# Reading a nanobody interface on tRNA pseudouridine synthase A

The target is tRNA pseudouridine synthase A from Blochmanniella floridana: MQKLVLGVEYDGSMYCGWQKQKCVSSIQSCLEYALSKVSSESILVFCGGRTDSGVHALEQIVHFETQLKCSRSAWTLGVNCHLPNDICVRWVSEVDNSFHARFSAISRRYCYFIYNNRIRSAVFCKRVWSYSRFLDVNKMSKAAQYLLGENDFSVFRSSGSQSCSTNRNIYHLRVIRQGHYVVIDIRANAFLYRMVRNIVGSLVEVGCGNKPVTWILELLKNYRGSLNRITAPASGLYLVEIKYPRYYLFQK

The starting nanobody (VHH) is: QVQLQESGGGLVQAGGSLRLSCAASGTTLSTQAVGWYRQAPGKEREFVATILSNGFTAYADSVKGRFTISRDNAKNTVYLQMNSLKPEDTAVYYCAVESPYPDDDDYWGQGTQVTVSS

Folding the sequences together gives this model.
């Protein structure tokens, strides 16, 4: 019995999220199928950060247990032969049995891509958020500063979550323009349900001029159960990286 | 800015117990990944235990069942309860706050000596 960790890339646009559900396509079900075909076992997987329907990952972290000892190529190239083209195992590593992809994580990093142009993107329509109004990234950046550090982020949580705590620690939140793209880059210890998409939606309200910079602070500090009015589309959101304790050195 | 101070080390007989404390200033430990490491003379620093902001804990195999890591948020302090101590547990014990960034250095305390006599 050994525990393995996978780095997994996927385009989530054709999937109903990470989580396996009855009668729908999920990233988890595809991966479990492919792993089970290689090992001839019934494989269960656990991820570091569940992604909603339409959300992408550059490096989702997944762990599972297996009795099969085989080559790294079997767990990468071999598993990929059984996966759809939009899901790919990038690497595999052995890991200590105490490891858990979700619970051992120290931080998660997401990037959000907005194509900010009057004319929408056809080529990347399911991989970005096309937004037609001009976004003032300087104002968005100023508003983002209020969100840094440890705060109660319940205002940015969508209903349907039963987290033990709504306190989180945002280590960075950057808003950068490059050409027609506005990129939001965020790292935290963990995120509440749809928290990143709700933050992005709120920052866009500031960027387009609908709300002042101080509105973000008002939401954060004076929240009394009001819902975030705008949730950014899943298409622009990418899980980029998950950090684990140094004890769990991965051989990528 | 971030400062970590270990205490609670000392000399103890085999089979005995000690509780180490790691107090922090310049950061809030309840939102951090905090670990205990140890280094015996002539050996490399090794992992002992960790506690994450979500309450997840993990232990090195050599200490499982004997050591317990815990956190007191009101005191901004992390503890290592060490029971059934053995001579091979003799080391300098360090508290560390692990950076949330893959490329950054961690913050370390000065260490506290634990000596277990037979």
């Amino acid at each position: 019995m050994q525990k393995l960790v996978l780095g997994v890339e996927y385009d989530g646009s054709m999937y109903c999220g990470w989580q396996k559900q009855k009668c729908v396509s999920s990233i988890q079900s595809c991966l479990e199928y492919a792993l089970s075909k290689v090992s001839s076992e019934s494989i269960l997987v656990f991820c570091g950060g569940r992604t909603d329907s339409g959300v992408h990952a550059l490096e989702q972290i997944v762990h599972f247990e297996t009795q099969l000892k085989c080559s790294r190529s079997a767990w990468t190239l071999g598993v990929n032969c059984h996966l759809p083209n939009d899901i790919c195992v990038r690497w595999v590593s052995e890991v200590d049995n105490s490891f858990h992809a979700r619970f051992s994580a120290i931080s998660r990093r997401y990037c959000y891509f907005i194509y900010n142009n009057r004319i929408r993107s056809a080529v990347f329509c399911k991989r970005v958020w096309s937004y037609s109004r001009f976004l003032d990234v300087n104002k968005m950046s100023k508003a983002a500063q209020y969100l840094l550090g440890e705060n109660d982020f319940s205002v940015f949580r969508s209903s349907g979550s039963q987290s033990c705590s709504t306190n989180r620690n945002i280590y960075h939140l950057r808003v950068i323009r490059q050409g027609h793209y506005v990129v939001i880059d965020i790292r935290a210890n963990a995120f509440l349900y749809r928290m990143v998409r709700n933050i992005v939606g709120s920052l866009v309200e500031v960027g387009c001029g609908n709300k002042p910079v101080t509105w973000i602070l008002e939401l954060l500090k004076n929240y009394r159960g009001s819902l975030n009015r705008i949730t950014a589309p899943a298409s622009g959101l990418y899980l980029v990286e998950i950090k684990y304790p140094r004890y769990y050195l991965f051989q990528k | 800015q971030v400062q970590l101070q270990e205490s609670g080390g000392g000399l103890v007989q085999a089979g005995g117990s000690l509780r180490l404390s790691c107090a922090a200033s310049g950061t809030t430990l309840s939102t951090q990944a905090v670990g205990w490491y140890r280094q015996a003379p002539g050996k490399e620093r090794e992992f002992v235990a960790t506690i994450l902001s979500n309450g997840f804990t993990a232990y090195a195999d050599s200490v499982k069942g004997r050591f317990t890591i815990s956190r007191d948020n009101a005191k901004n302090t992390v503890y290592l309860q060490m029971n059934s101590l053995k001579p091979e547990d003799t080391a300098v014990y360090y508290c560390a706050v692990e950076s949330p960034y893959p490329d950054d250095d961690d913050y370390w305390g000065q260490g506290t000596q634990v000596t277990v006599s037979s």

Residues are numbered sequentially along each chain, without an antibody numbering scheme. The site covers the target's F103 to S107, strand residues including E150, Y171, H172 and R187, and the stretch from E241 to Y247. The nanobody's CDR1 sits against E150 and I106, CDR2 against F103 and S104, and CDR3 reaches from Y171 across to R246.

All structures and binding outcomes here are model predictions, and none is a measurement. Each design makes one swap in the parent, meaning the best design so far, and is compared with it.

## The CDR3 tip and the CDR1 edge

P100->E, in CDR3, is strongly disfavored by the calculation. In the parent, P100 rests against the target's Y171 while its backbone hydrogen bonds to S107 and R187. With glutamate, the model cannot place the nanobody reliably, so there are no new contacts to read. Proline restricts backbone rotation and may hold the loop in a shape that suits those bonds, which a flexible, charged residue would do less well.

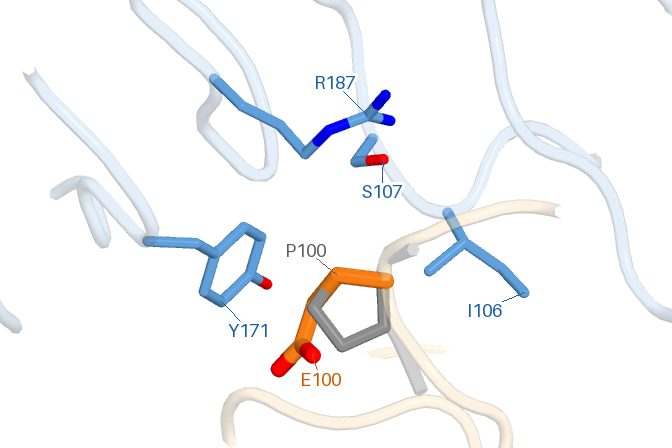
P100->E beside the target's I106, S107, Y171 and R187, with the old side chain gray, the new one orange and target residues blue. Here and below, any dashes link polar atoms that lie close in one sampled model; the text follows the consensus of the predictions, so the two can differ.

S30->H, in CDR1, is neither favored nor disfavored. Serine has no consistent contact with the target, whereas the longer histidine hydrogen bonds to the target's E150. A new bond can be worth little, perhaps because it replaces similar bonds to water. The parent keeps S30.

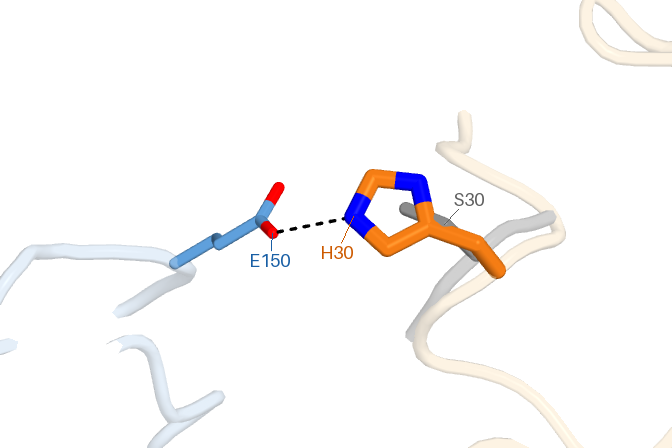
S30->H with the target's E150.

The calculation favors P102->Y, in CDR3. Proline lies against the target's E241 and K243. Tyrosine keeps that packing, hydrogen bonds to the backbone of Y244, and uses its own backbone to bond to R246. Next door, the nanobody's Y101 trades a hydrogen bond to the Y171 backbone for one from its own backbone to R246. A long ring with a polar tip seems well suited to lying along these side chains while reaching the target's main chain. This design becomes the parent.

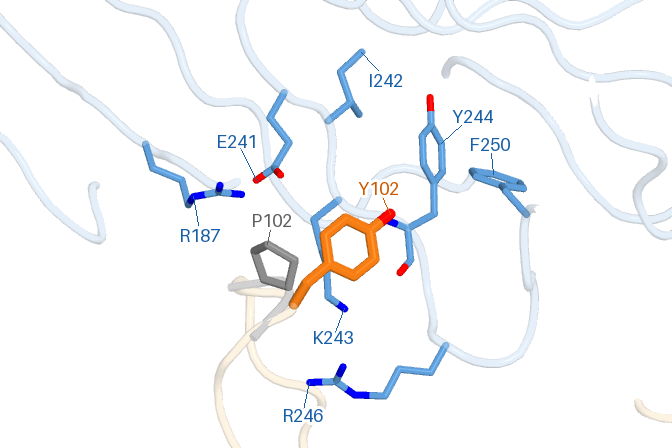
P102->Y among the target's R187, E241, I242, K243, Y244, R246 and F250.

## The CDR2 flank

With Y59->M, the calculation shows no real preference. The tyrosine only grazes the target's Y247, and methionine makes no lasting contact, so there is probably little to lose here. Y59 stays.

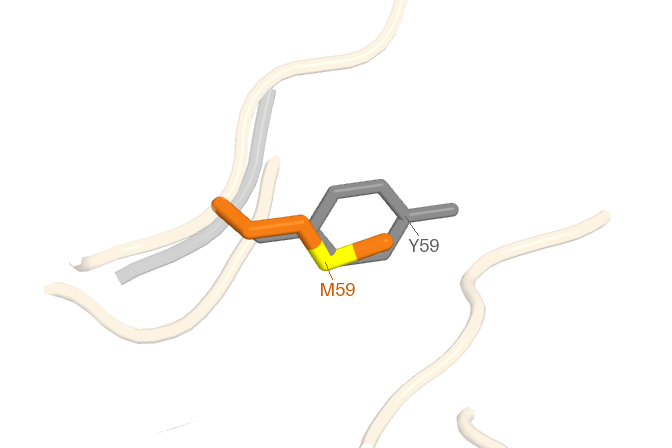
Y59->M, with no target residue near enough to be drawn.

## The faces around Y171 and I106

Y101->G, in CDR3, comes out about level with the parent. Tyrosine packs against the target's Y171, H172 and R187, hydrogen bonds to H172, and bonds through its backbone to R246. Glycine merely brushes R187, K243 and R246. The contacts do not explain why losing so much costs so little, though it suggests the ring is dispensable. The parent retains Y101.

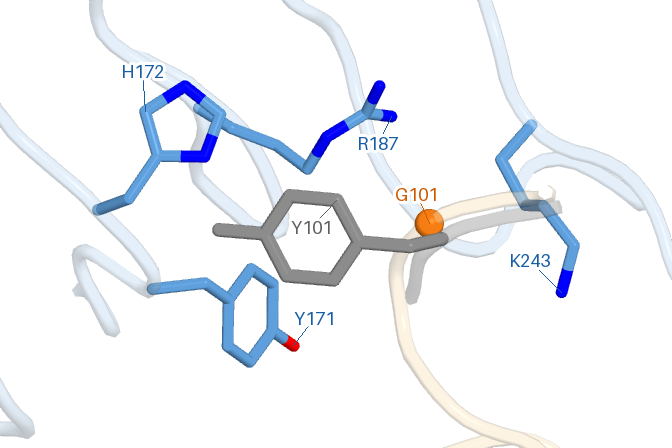
Y101->G near the target's Y171, H172, R187 and K243.

A33->V, in CDR1, is heavily disfavored. Both residues touch the target's I106, but with valine the nanobody's T31 loses its packing against E150. My inference is that alanine already fills the space, and the branched valine nudges CDR1 out of position.

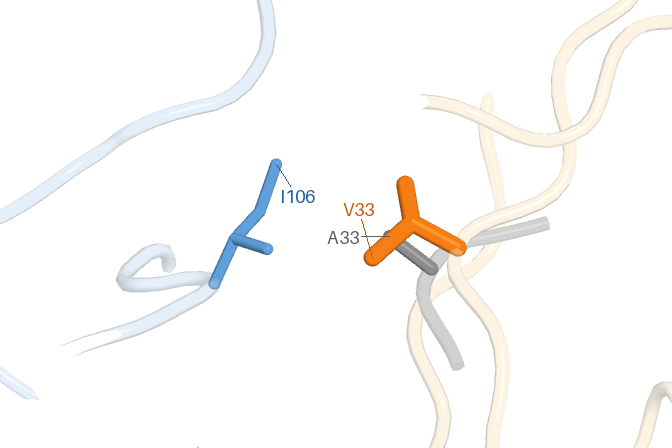
A33->V against the target's I106.

The calculation also comes down hard against Y101->L. Tyrosine's contacts with the target's Y171, H172, R187 and R246 give way to a complex with no dependable binding orientation. Since glycine is tolerated, the missing ring alone is an unlikely cause. Leucine's branched, nonpolar shape may fit poorly on a surface that accepts a flat ring.

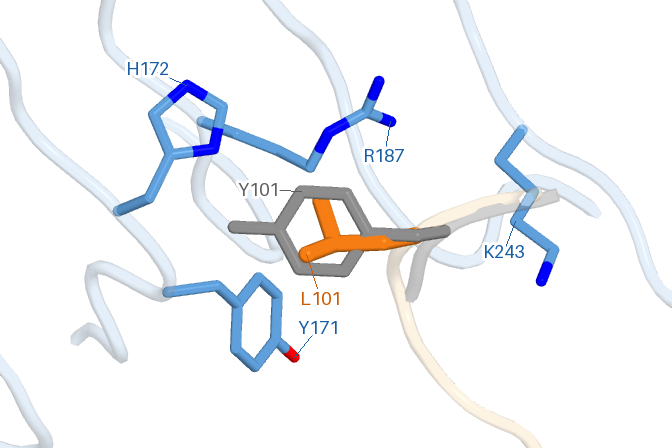
Y101->L with the target's Y171, H172, R187 and K243.

Y101->I is disfavored by a wide margin too. Isoleucine still packs on the target's Y171 and R187, but loses the H172 contacts and the backbone bond to R246. The nanobody's D103 gains a salt bridge to K243, while its E98 loses salt bridges to K243 and R246 and its packing on I106. This suggests that a branched side chain here disturbs the wider loop in a way that glycine avoids.

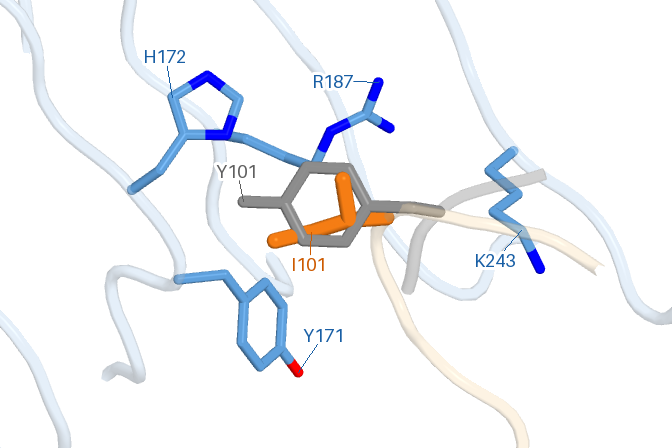
Y101->I with the target's Y171, H172, R187 and K243.

## CDR3 along the E241 to R246 stretch

For Y102->N, the calculation strongly favors the parent. The short asparagine only skims the target's K243, giving up tyrosine's packing and its bonds to Y244 and R246. Elsewhere in the nanobody, Y37 meets R246, Y101 regains its bond to the Y171 backbone, and D103 pairs with K243. However, T31 leaves E150, and E98 loses its salt bridges to K243 and R246. Polarity without reach appears to be insufficient.

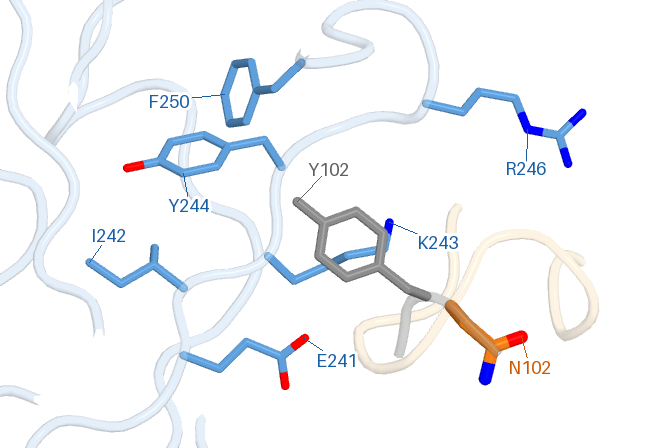
Y102->N beside the target's E241, I242, K243, Y244, R246 and F250.

Y102->F is likewise sharply disfavored. Phenylalanine preserves the packing on the target's E241 and K243, but the hydrogen bonds to Y244 and R246 disappear. The backbones of the nanobody's Y101 and D104 also let go of R246, and Y101 returns to the Y171 backbone. Only a hydroxyl has been removed, so that group probably anchors the loop in the arrangement that engages R246.

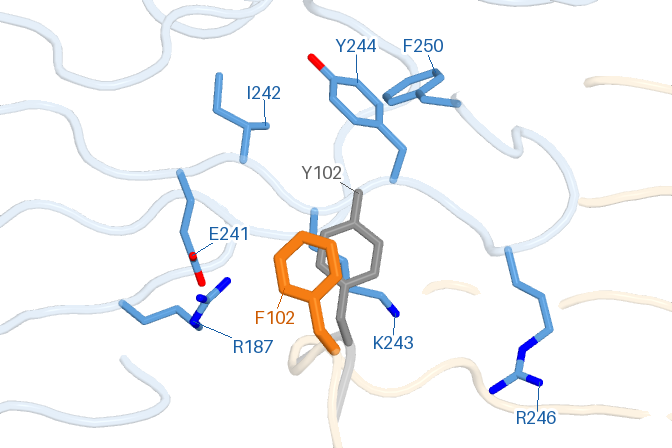
Y102->F beside the target's R187, E241, I242, K243, Y244, R246 and F250.

The calculation disfavors D106->W, near the end of CDR3. Aspartate forms a salt bridge with the target's R246. Tryptophan packs against that arginine instead, and the nanobody's Y101 loses its backbone bond to it. Aromatic rings often sit well against arginine, but here the complementary charge appears more useful.

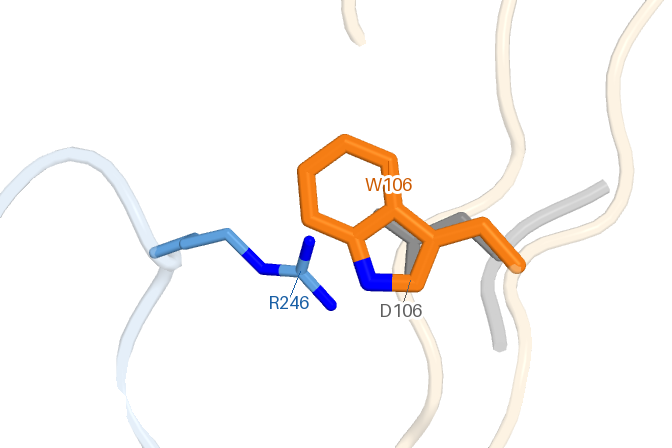
D106->W next to the target's R246.

D104->G, also in CDR3, is favored by the calculation. Both residues hydrogen bond to the target's R246 through their backbone, so the contacts at this position do not account for the gain. Glycine may let the loop turn more comfortably, or relieve repulsion within the nanobody's run of aspartates. This design is the new parent, carrying Y102 and G104.

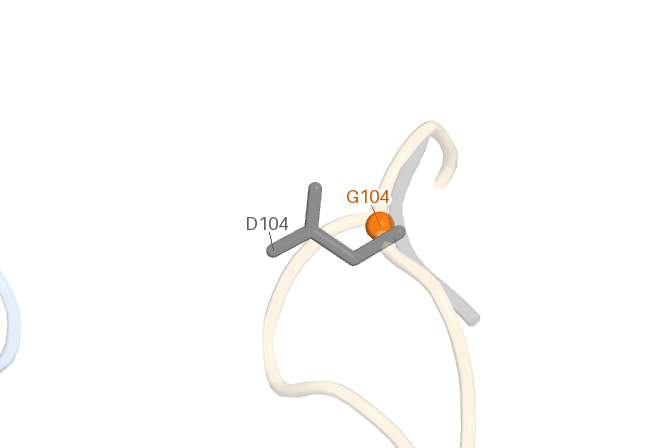
D104->G, with no target residue within drawing range.

Against that parent, Y102->E is disfavored. Tyrosine now hydrogen bonds to the backbones of the target's I242 and Y244. Glutamate loses those bonds and the packing on E241, but keeps the K243 contact and the backbone bond to R246. The nanobody's T31 picks up hydrogen bonds to N169 and Y171. Those retained and added contacts may soften the loss, but glutamate does not seem to replace the hydroxyl-tipped ring.

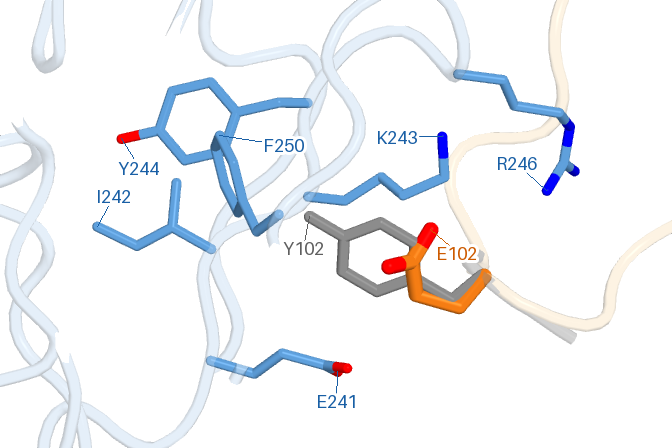
Y102->E among the target's E241, I242, K243, Y244, R246 and F250.

E98->Y, at the base of CDR3, is strongly disfavored by the calculation. Glutamate packs on the target's I106, P245 and R246, forms salt bridges with K243 and R246, and hydrogen bonds to the R246 backbone. Tyrosine keeps only the I106 and P245 packing. The backbone bond from the nanobody's Y101 moves from R246 to K243, and its T28 gains contacts with E150. These apparently cannot make up for losing an acid between basic residues.

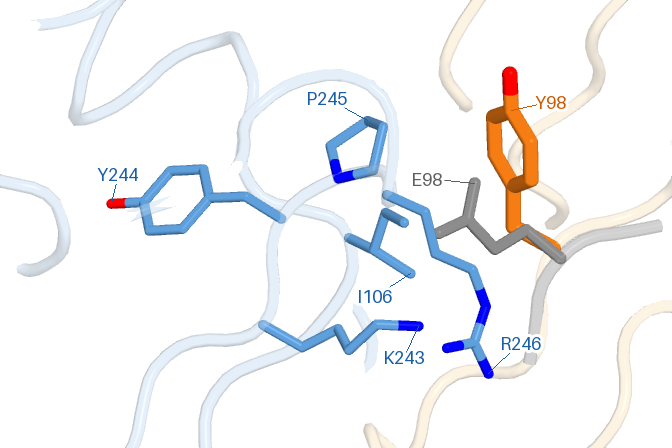
E98->Y with the target's I106, K243, Y244, P245 and R246.

## What the target wants

The best design overall carries P102->Y/D104->G. The calculation strongly favors it over the start and models its interface with confidence.

Its sequence is: QVQLQESGGGLVQAGGSLRLSCAASGTTLSTQAVGWYRQAPGKEREFVATILSNGFTAYADSVKGRFTISRDNAKNTVYLQMNSLKPEDTAVYYCAVESPYYDGDDYWGQGTQVTVSS

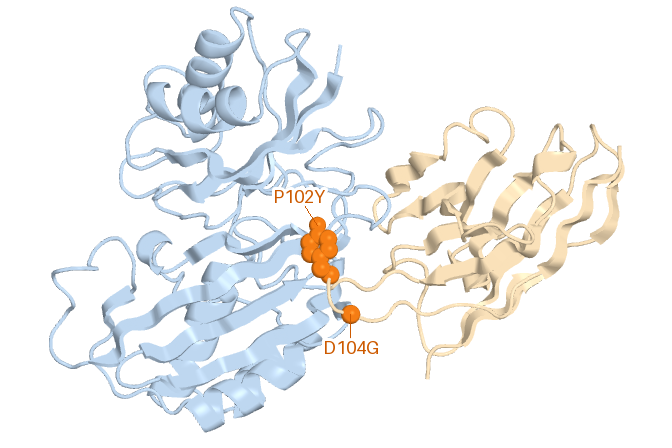
The final complex, with the target pale blue, the nanobody pale orange, and side chains that differ from the start as orange spheres.

The predictions favor a CDR3 organized around the target's K243 and R246. In the nanobody, that means acidic E98 and D106 for salt bridges, tyrosine at 102 to pack and reach the target's backbone, and glycine over aspartate at 104. They also favor keeping P100 against Y171 and a small alanine at 33 against the target's I106. The nanobody's F47, L52, N54 and F56 make further contacts, but remain untested.

Position 101 accepts tyrosine or glycine, and the swaps at 30 and 59 make little predicted difference. The predictions argue against branched nonpolar residues at 33 or 101, glutamate at 100, losing the tyrosine hydroxyl at 102, and exchanging the acids at 98 or 106 for aromatic bulk.